# Recognizing a helical surface on a Bacteroidota protein

A protein surface that mixes hydrocarbon with charge poses a double problem. A partner must shield the nonpolar side chains from water without leaving the neighbouring polar groups buried and unpaired. The target here, a putative signal transducing protein from Bacteroidota, has such a site: a largely helical surface where valine, leucine and phenylalanine lie among glutamate, serine and asparagine.

Target sequence: MDKKVYYTKSKVEMMGVKNLLESEGIECYEVDKVDSSYGGVFGDYQLMVDESDEEKAKALIEKFESE

Starting binder, a minibinder of 88 residues: LPRLISRIEYLLSAMPPETSAELMRLFERYVSTPFPRRRAAERAMDRLIRALRRAPGMTEEGFEEAAALIREYNRHMDALAARRAAAQ

Modelled complex:
Amino acid sequence: MDKKVYYTKSKVEMMGVKNLLESEGIECYEVDKVDSSYGGVFGDYQLMVDESDEEKAKALIEKFESE
Amino acid sequence: LPRLISRIEYLLSAMPPETSAELMRLFERYVSTPFPRRRAAERAMDRLIRALRRAPGMTEEGFEEAAALIREYNRHMDALAARRAAAQ
């Protein structure tokens, strides 16, 4: 089952984090939420990974967000 | 790394609209280059940096700040690529 590990309104941020995860051997893909939620006029991007990679992916993202 | 991307985006968005749009397209192309293709990424980075230097309204300080951030991001990605290649 695929798990959400990252959310952003920036396409470039999404692509950068995707490259980070792939550099560590984690396969991931983006989901573009074209249907906005309440009042949303901005893009919404989610990165999804297999549940077996969820913990590692979240740890990597947390580490690199702080740098 | 996401903070580097956000900082770069902020600097590019401060440019006049036509210039900002062109620079953002080049930045998107650079960041979206598939991870293992570091030579292609370097070419895309060079195109972005050259366009940044020539951008109308670009100051020397603005250029140096943006270029430094872009090169810092690239160094992180090159280091990751080198580590992965050594692990194979």

All structures and binding outcomes described here are computed predictions, and none is an experimental measurement. Each mutant carries one edit to the binder and is compared with the parent sequence, meaning the best design up to that point.

## S6R

Arginine replaces Ser6 in the binder's first helix. The starting design has no reliable placement on the target, so the serine's contacts are unknown. The edit is expected to help, and it enters the parent sequence. Arg6 lies against target Glu13 and forms a salt bridge with it, suggesting that a long, positive side chain supplies an anchor that serine cannot.

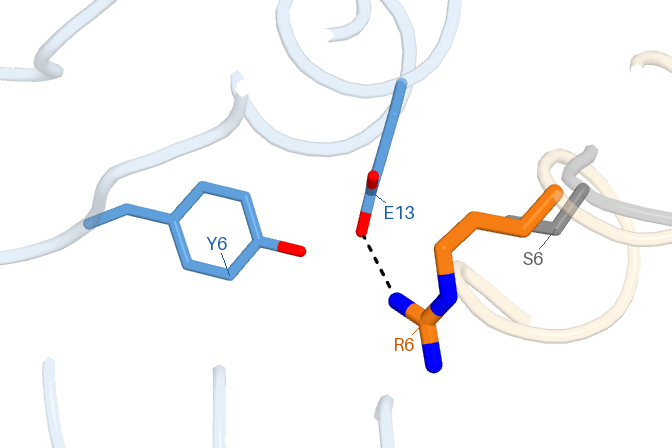
S6R, with the old side chain in gray, the new one in orange, and target Tyr6 and Glu13 in blue. These views use one predicted model apiece and draw its polar contacts as dashes; the text goes by what most predictions agree on, which may be fewer bonds.

## F27W

Phe27, in the binder's second helix, rests against target Val12. Changing it to tryptophan is expected to hurt badly. The mutant cannot be placed with confidence, perhaps because the larger ring does not fit the space beside the valine.

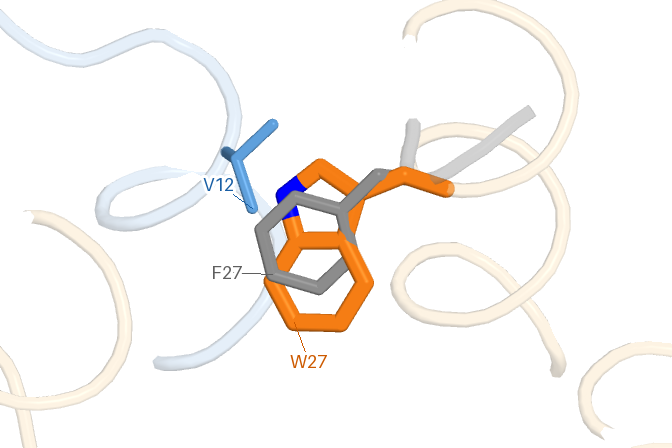
F27W beside target Val12.

## I5V

This edit shortens Ile5, a residue of the binder's first helix that contacts target Val12 and Glu13. It is expected to hurt. Valine keeps both partners, but the binder shifts: its Leu1 leaves target Leu20 and its Pro2 leaves target Val17, while other contacts form. Isoleucine's extra carbon may help set the position of the helix.

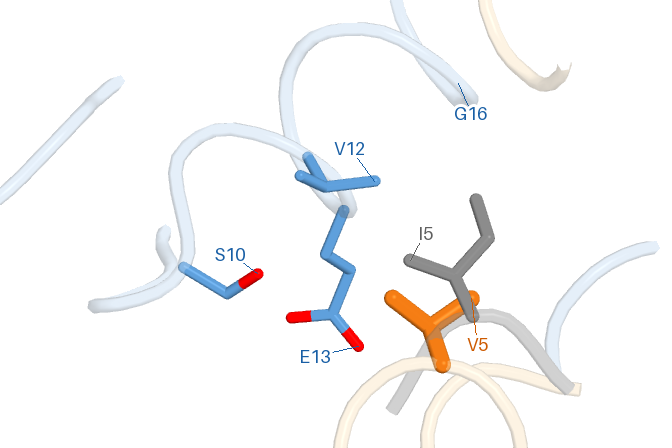
I5V with target Ser10, Val12, Glu13 and Gly16.

## L1F

At the binder's N-terminus, Leu1 touches target Leu20 and makes backbone-to-backbone hydrogen bonds with target Phe64 and Glu67. Phenylalanine in its place is expected to hurt. No dependable arrangement of the complex emerges, and a flat, rigid ring may suit this spot less well than a branched chain.

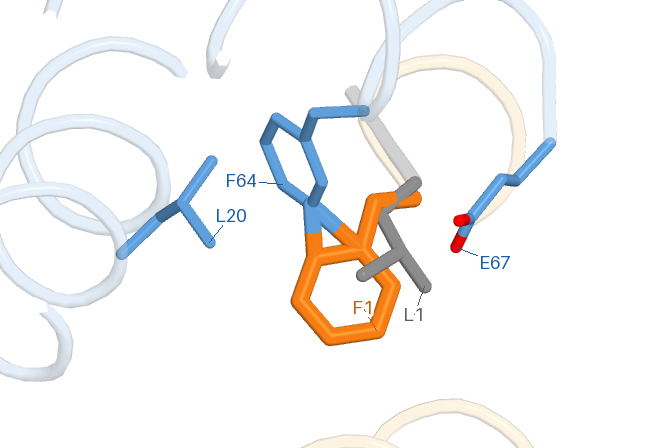
L1F with target Leu20, Phe64 and Glu67.

## P2Y

Binder Pro2 begins the first helix, nestled among target Glu13, Val17, Phe64 and Glu65. The change to tyrosine is expected to hurt, and it leaves the binder's position uncertain. Proline's compact ring probably fits between these target helices in a way that a projecting aromatic group cannot.

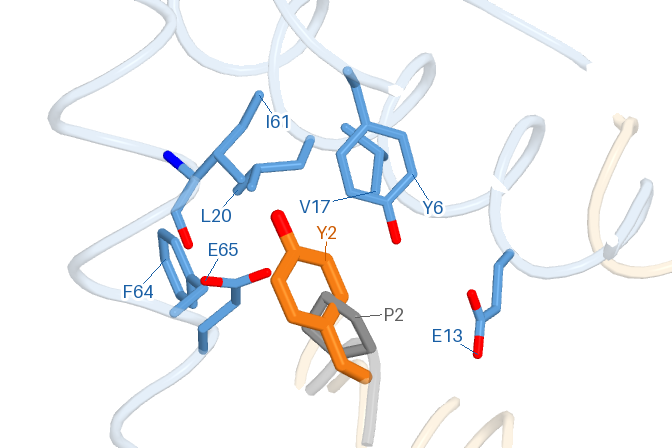
P2Y among target residues including Glu13, Val17, Phe64 and Glu65.

## P2D

Aspartate now replaces the same proline, the neighbour of target Glu13, Val17, Phe64 and Glu65. This edit is expected to hurt as well, and the docking is again unresolved. Loss of the ring's fit could explain both mutants, with repulsion from the target's glutamates a possible added cost here.

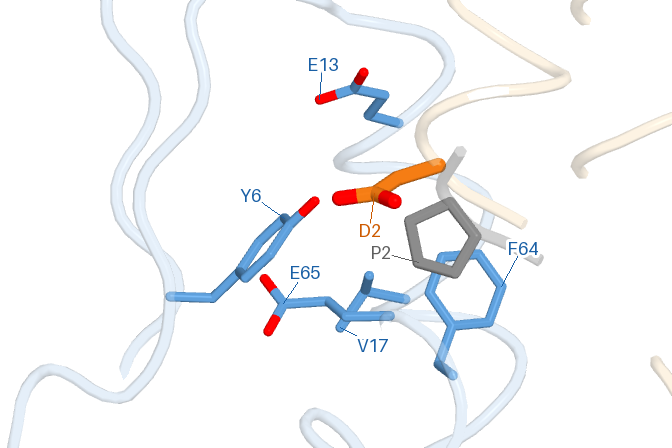
P2D with target Tyr6, Glu13, Val17, Phe64 and Glu65.

## L1R

Arginine takes the place of binder Leu1, which meets target Leu20 and bonds to the backbone of target Phe64 and Glu67. The substitution is expected to hurt. The mutant finds no well-defined seat, suggesting that nearby acidic groups do not repay the loss of leucine's nonpolar fit.

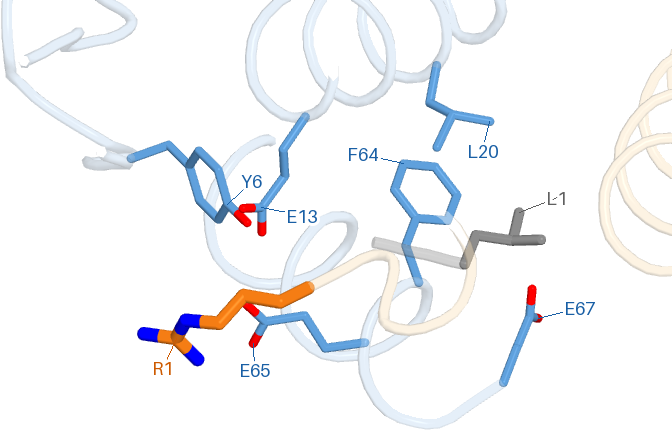
L1R laid onto the parent's pose, with target residues including Leu20, Phe64, Glu65 and Glu67.

## L1W

Binder Leu1, with its contacts to target Leu20, Phe64 and Glu67, becomes tryptophan. The edit is expected to hurt. The indole still reaches Leu20, but the backbone hydrogen bonds disappear, and binder Met77 loses its own contact with Leu20. The bulky ring seems to be accommodated at its neighbours' expense.

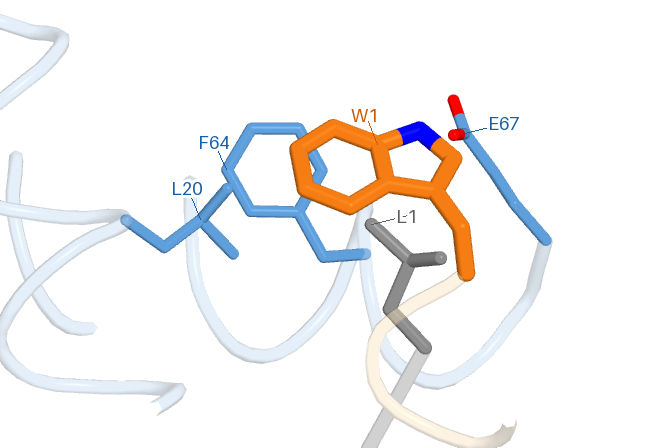
L1W near target Leu20, Phe64 and Glu67.

## V31T

In the binder's second helix, Val31 sits against target Val12 and Met15 while its backbone hydrogen-bonds to target Asn19. Threonine, which exchanges a methyl for a hydroxyl, is expected to hurt severely. The complex loses its defined geometry. Since the two side chains are so similar in shape, the likely cause is a polar group in a nonpolar contact.

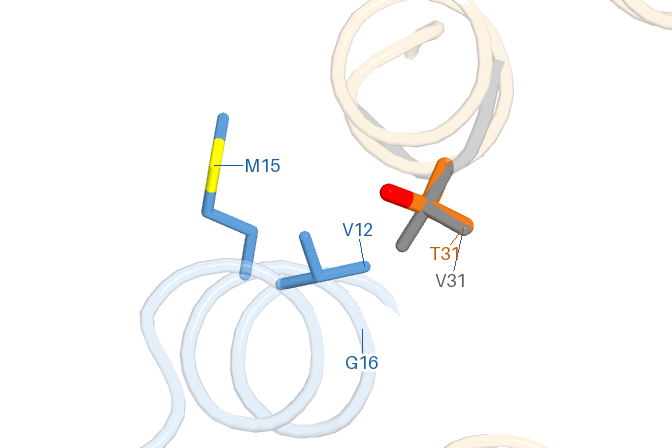
V31T laid onto the parent's pose, with target Val12, Met15 and Gly16.

## R6M

Methionine replaces binder Arg6, the salt-bridge partner of target Glu13. This is expected to hurt. Met6 only grazes the glutamate, and despite some new contacts elsewhere, binder Leu1 and Met77 part from target Leu20 and binder Pro2 from target Val17. Together with the original serine, this mutant suggests that the position needs charge as well as length.

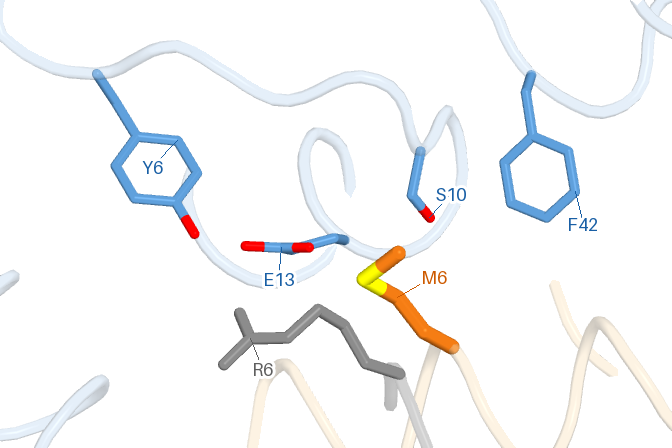
R6M with target Tyr6, Ser10, Glu13 and Phe42.

## E9D

From the binder's first helix, Glu9 hydrogen-bonds to target Ser10. Aspartate carries the same charge on a chain one methylene shorter. It is expected to hurt a great deal, and no trustworthy placement remains. Reach appears to matter, although aspartate's weaker tendency to form helices may also contribute.

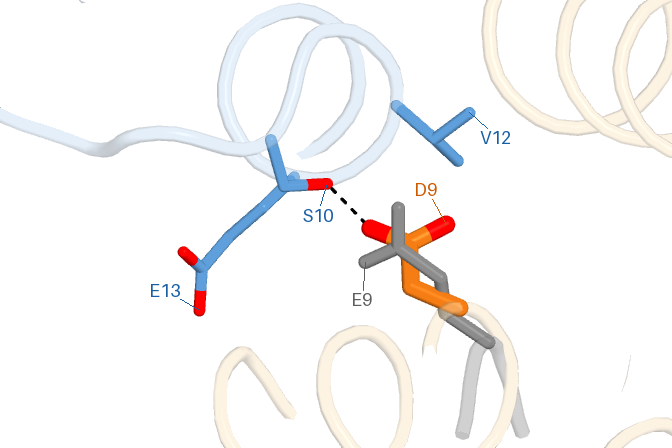
E9D beside target Ser10, Val12 and Glu13.

## L1S

This mutant has serine in place of binder Leu1, which adjoins target Leu20 and the backbone of target Phe64 and Glu67. The edit is expected to hurt. Ser1 merely brushes Phe64 and Glu67, and binder Met77 also lets go of Leu20. Gains elsewhere, including a salt bridge from binder Arg84 to target Glu24, do not compensate. With aromatic, charged and small polar replacements all ranking lower, a medium-sized aliphatic chain seems the best match.

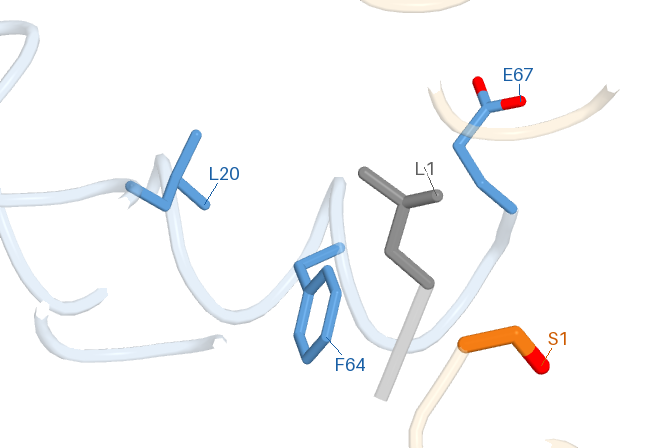
L1S with target Leu20, Phe64 and Glu67.

## F35D

Phe35 lies in a binder loop, touching target Ser23 and hydrogen-bonding through its backbone to target Asn19. An aspartate here is expected to hurt sharply. The mutant's binding mode is unclear, but a carboxylate would plausibly be costly to strip of water against this partly nonpolar stretch of the target.

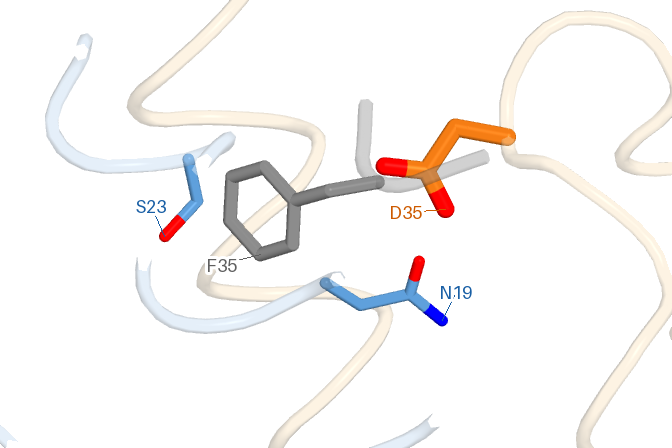
F35D beside target Asn19 and Ser23.

## F27Y

Tyrosine adds a hydroxyl to binder Phe27, the ring that leans on target Val12. The addition is expected to hurt greatly, and the binder no longer has a credible position. Tyrosine and tryptophan are both larger and more polar than phenylalanine, so either property could be responsible, whether at the interface or within the binder's own fold.

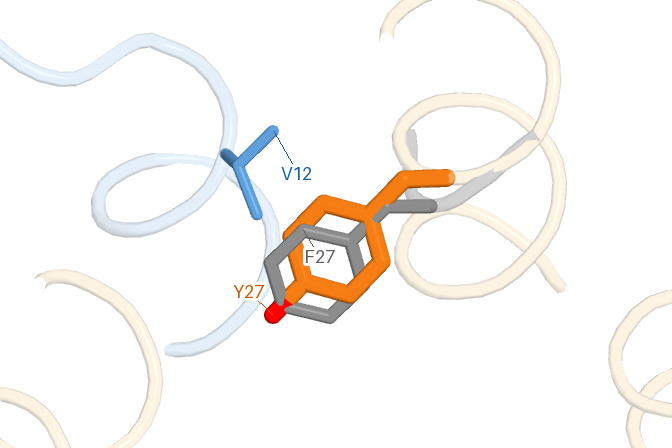
F27Y next to target Val12.

## L80R

Leu80, in the binder's fourth helix, makes only glancing contact with target Leu20, Ser23 and Glu24. Replacing it with arginine is expected to help greatly, and the parent sequence becomes S6R+L80R.

Arg80 lies along target Leu20 and Phe64 and forms salt bridges with target Glu24 and Glu67. Arginine probably suits this mixed patch because its hydrocarbon stem can cover nonpolar residues while its charged tip reaches the acids. Elsewhere, binder Ile5 gains target Gly16 and binder Glu9 and Met24 gain target Val12, although binder Val31 loses target Met15.

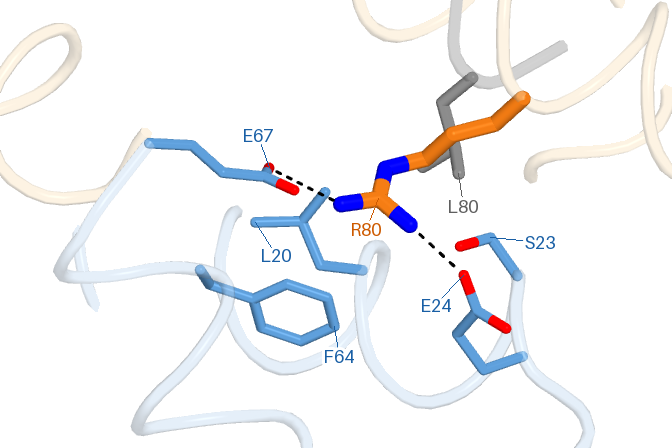
L80R with target Leu20, Ser23, Glu24, Phe64 and Glu67.

## V31K

In the new parent sequence, binder Val31 touches target Val12 and keeps its backbone hydrogen bond to target Asn19. Lysine at this position is expected to hurt severely, with no settled complex resulting. As with threonine, polarity in a nonpolar contact is the probable cause, and nearby target Lys11 may add repulsion.

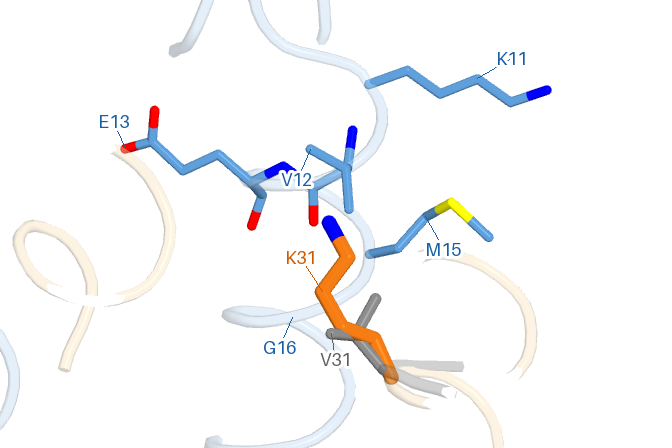
V31K laid onto the parent's pose, with target residues including Lys11, Val12 and Met15.

## I5L

Binder Ile5, now in contact with target Val12, Glu13 and Gly16, is exchanged for its isomer leucine. The swap is expected to hurt. Leu5 only skims those residues, and among other rearrangements binder Met24 leaves target Val12 and binder Arg84 loses its hydrogen bond to the backbone of target Ser23. Valine keeps isoleucine's branching near the backbone and leucine keeps its volume, so the position appears to need both.

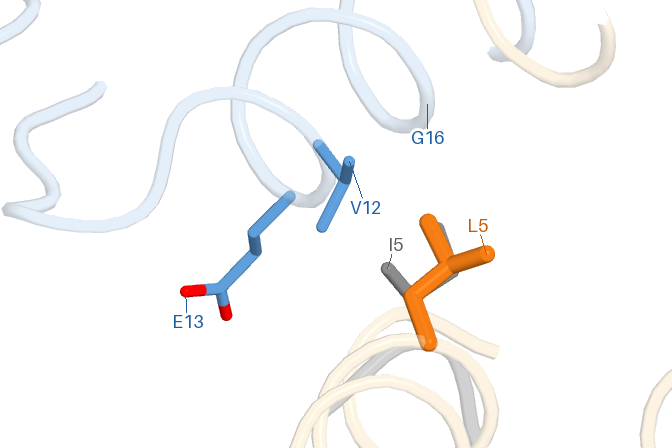
I5L with target Val12, Glu13 and Gly16.

## F35I

Isoleucine replaces binder Phe35, the loop residue that touches target Ser23 and bonds through its backbone to target Asn19. The edit is expected to help, and it is kept. Ile35 no longer shows that hydrogen bond, but it fits against target Asn19, Leu20 and Ser23, while binder Leu1 adds close contact with target Glu67. Set beside phenylalanine and aspartate, a compact hydrophobic chain seems to follow this helical surface best.

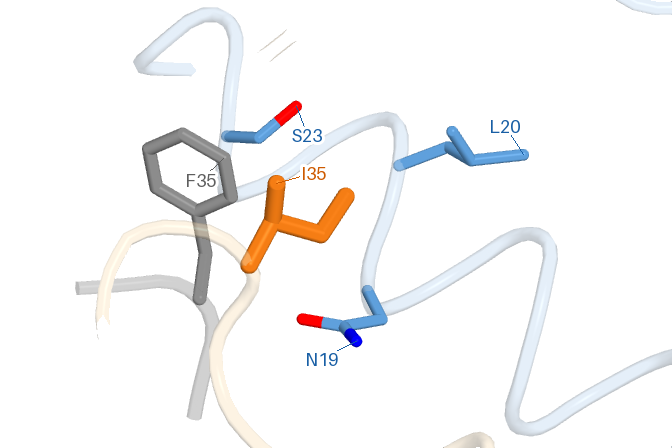
F35I with target Asn19, Leu20 and Ser23.

## S6R+L80R+F35I

The best design of the series combines the three retained edits. Together they are expected to help greatly relative to the starting binder, and the interface is predicted with confidence.

Final sequence: LPRLIRRIEYLLSAMPPETSAELMRLFERYVSTPIPRRRAAERAMDRLIRALRRAPGMTEEGFEEAAALIREYNRHMDARAARRAAAQ

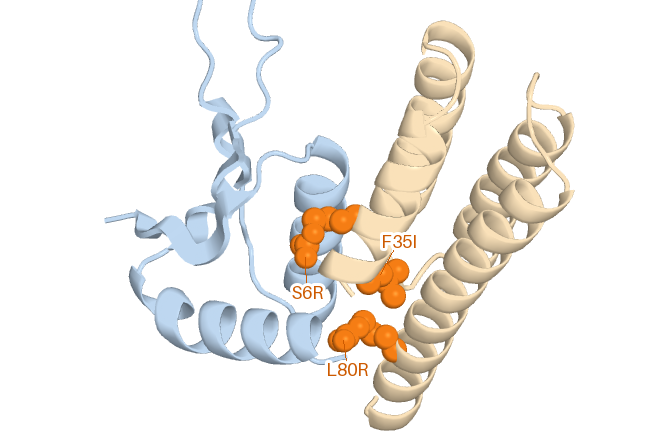
The whole final complex, with the target in pale blue, the binder in pale orange, and the side chains changed by S6R+L80R+F35I as orange spheres.

## What this target asks of a binder

The predictions favor closely fitted nonpolar side chains along the target helix that runs through Val12, Met15, Val17 and Leu20. Around target Val12, the binder does best with isoleucine at position 5, phenylalanine at 27 and valine at 31. Toward target Val17, Leu20 and the C-terminus, the preferred binder residues are leucine at 1, proline at 2 and isoleucine at 35.

They also favor long charged side chains where a polar partner is within reach. Binder Arg6 pairs with target Glu13, binder Arg80 pairs with target Glu24 and Glu67 while covering nonpolar surface, and binder Glu9 extends to target Ser10.

The changes most strongly disfavored in the binder are polar or charged groups at position 31, larger and more polar rings at 27, an acid at 35 and a shorter acid at 9. Replacing the preferred residues at 1, 2, 5 or 6 carries a smaller but clear predicted cost. Although the site is rich in glutamate, positive charge is expected to help only where it can reach a carboxylate without displacing a well-fitted hydrophobic contact.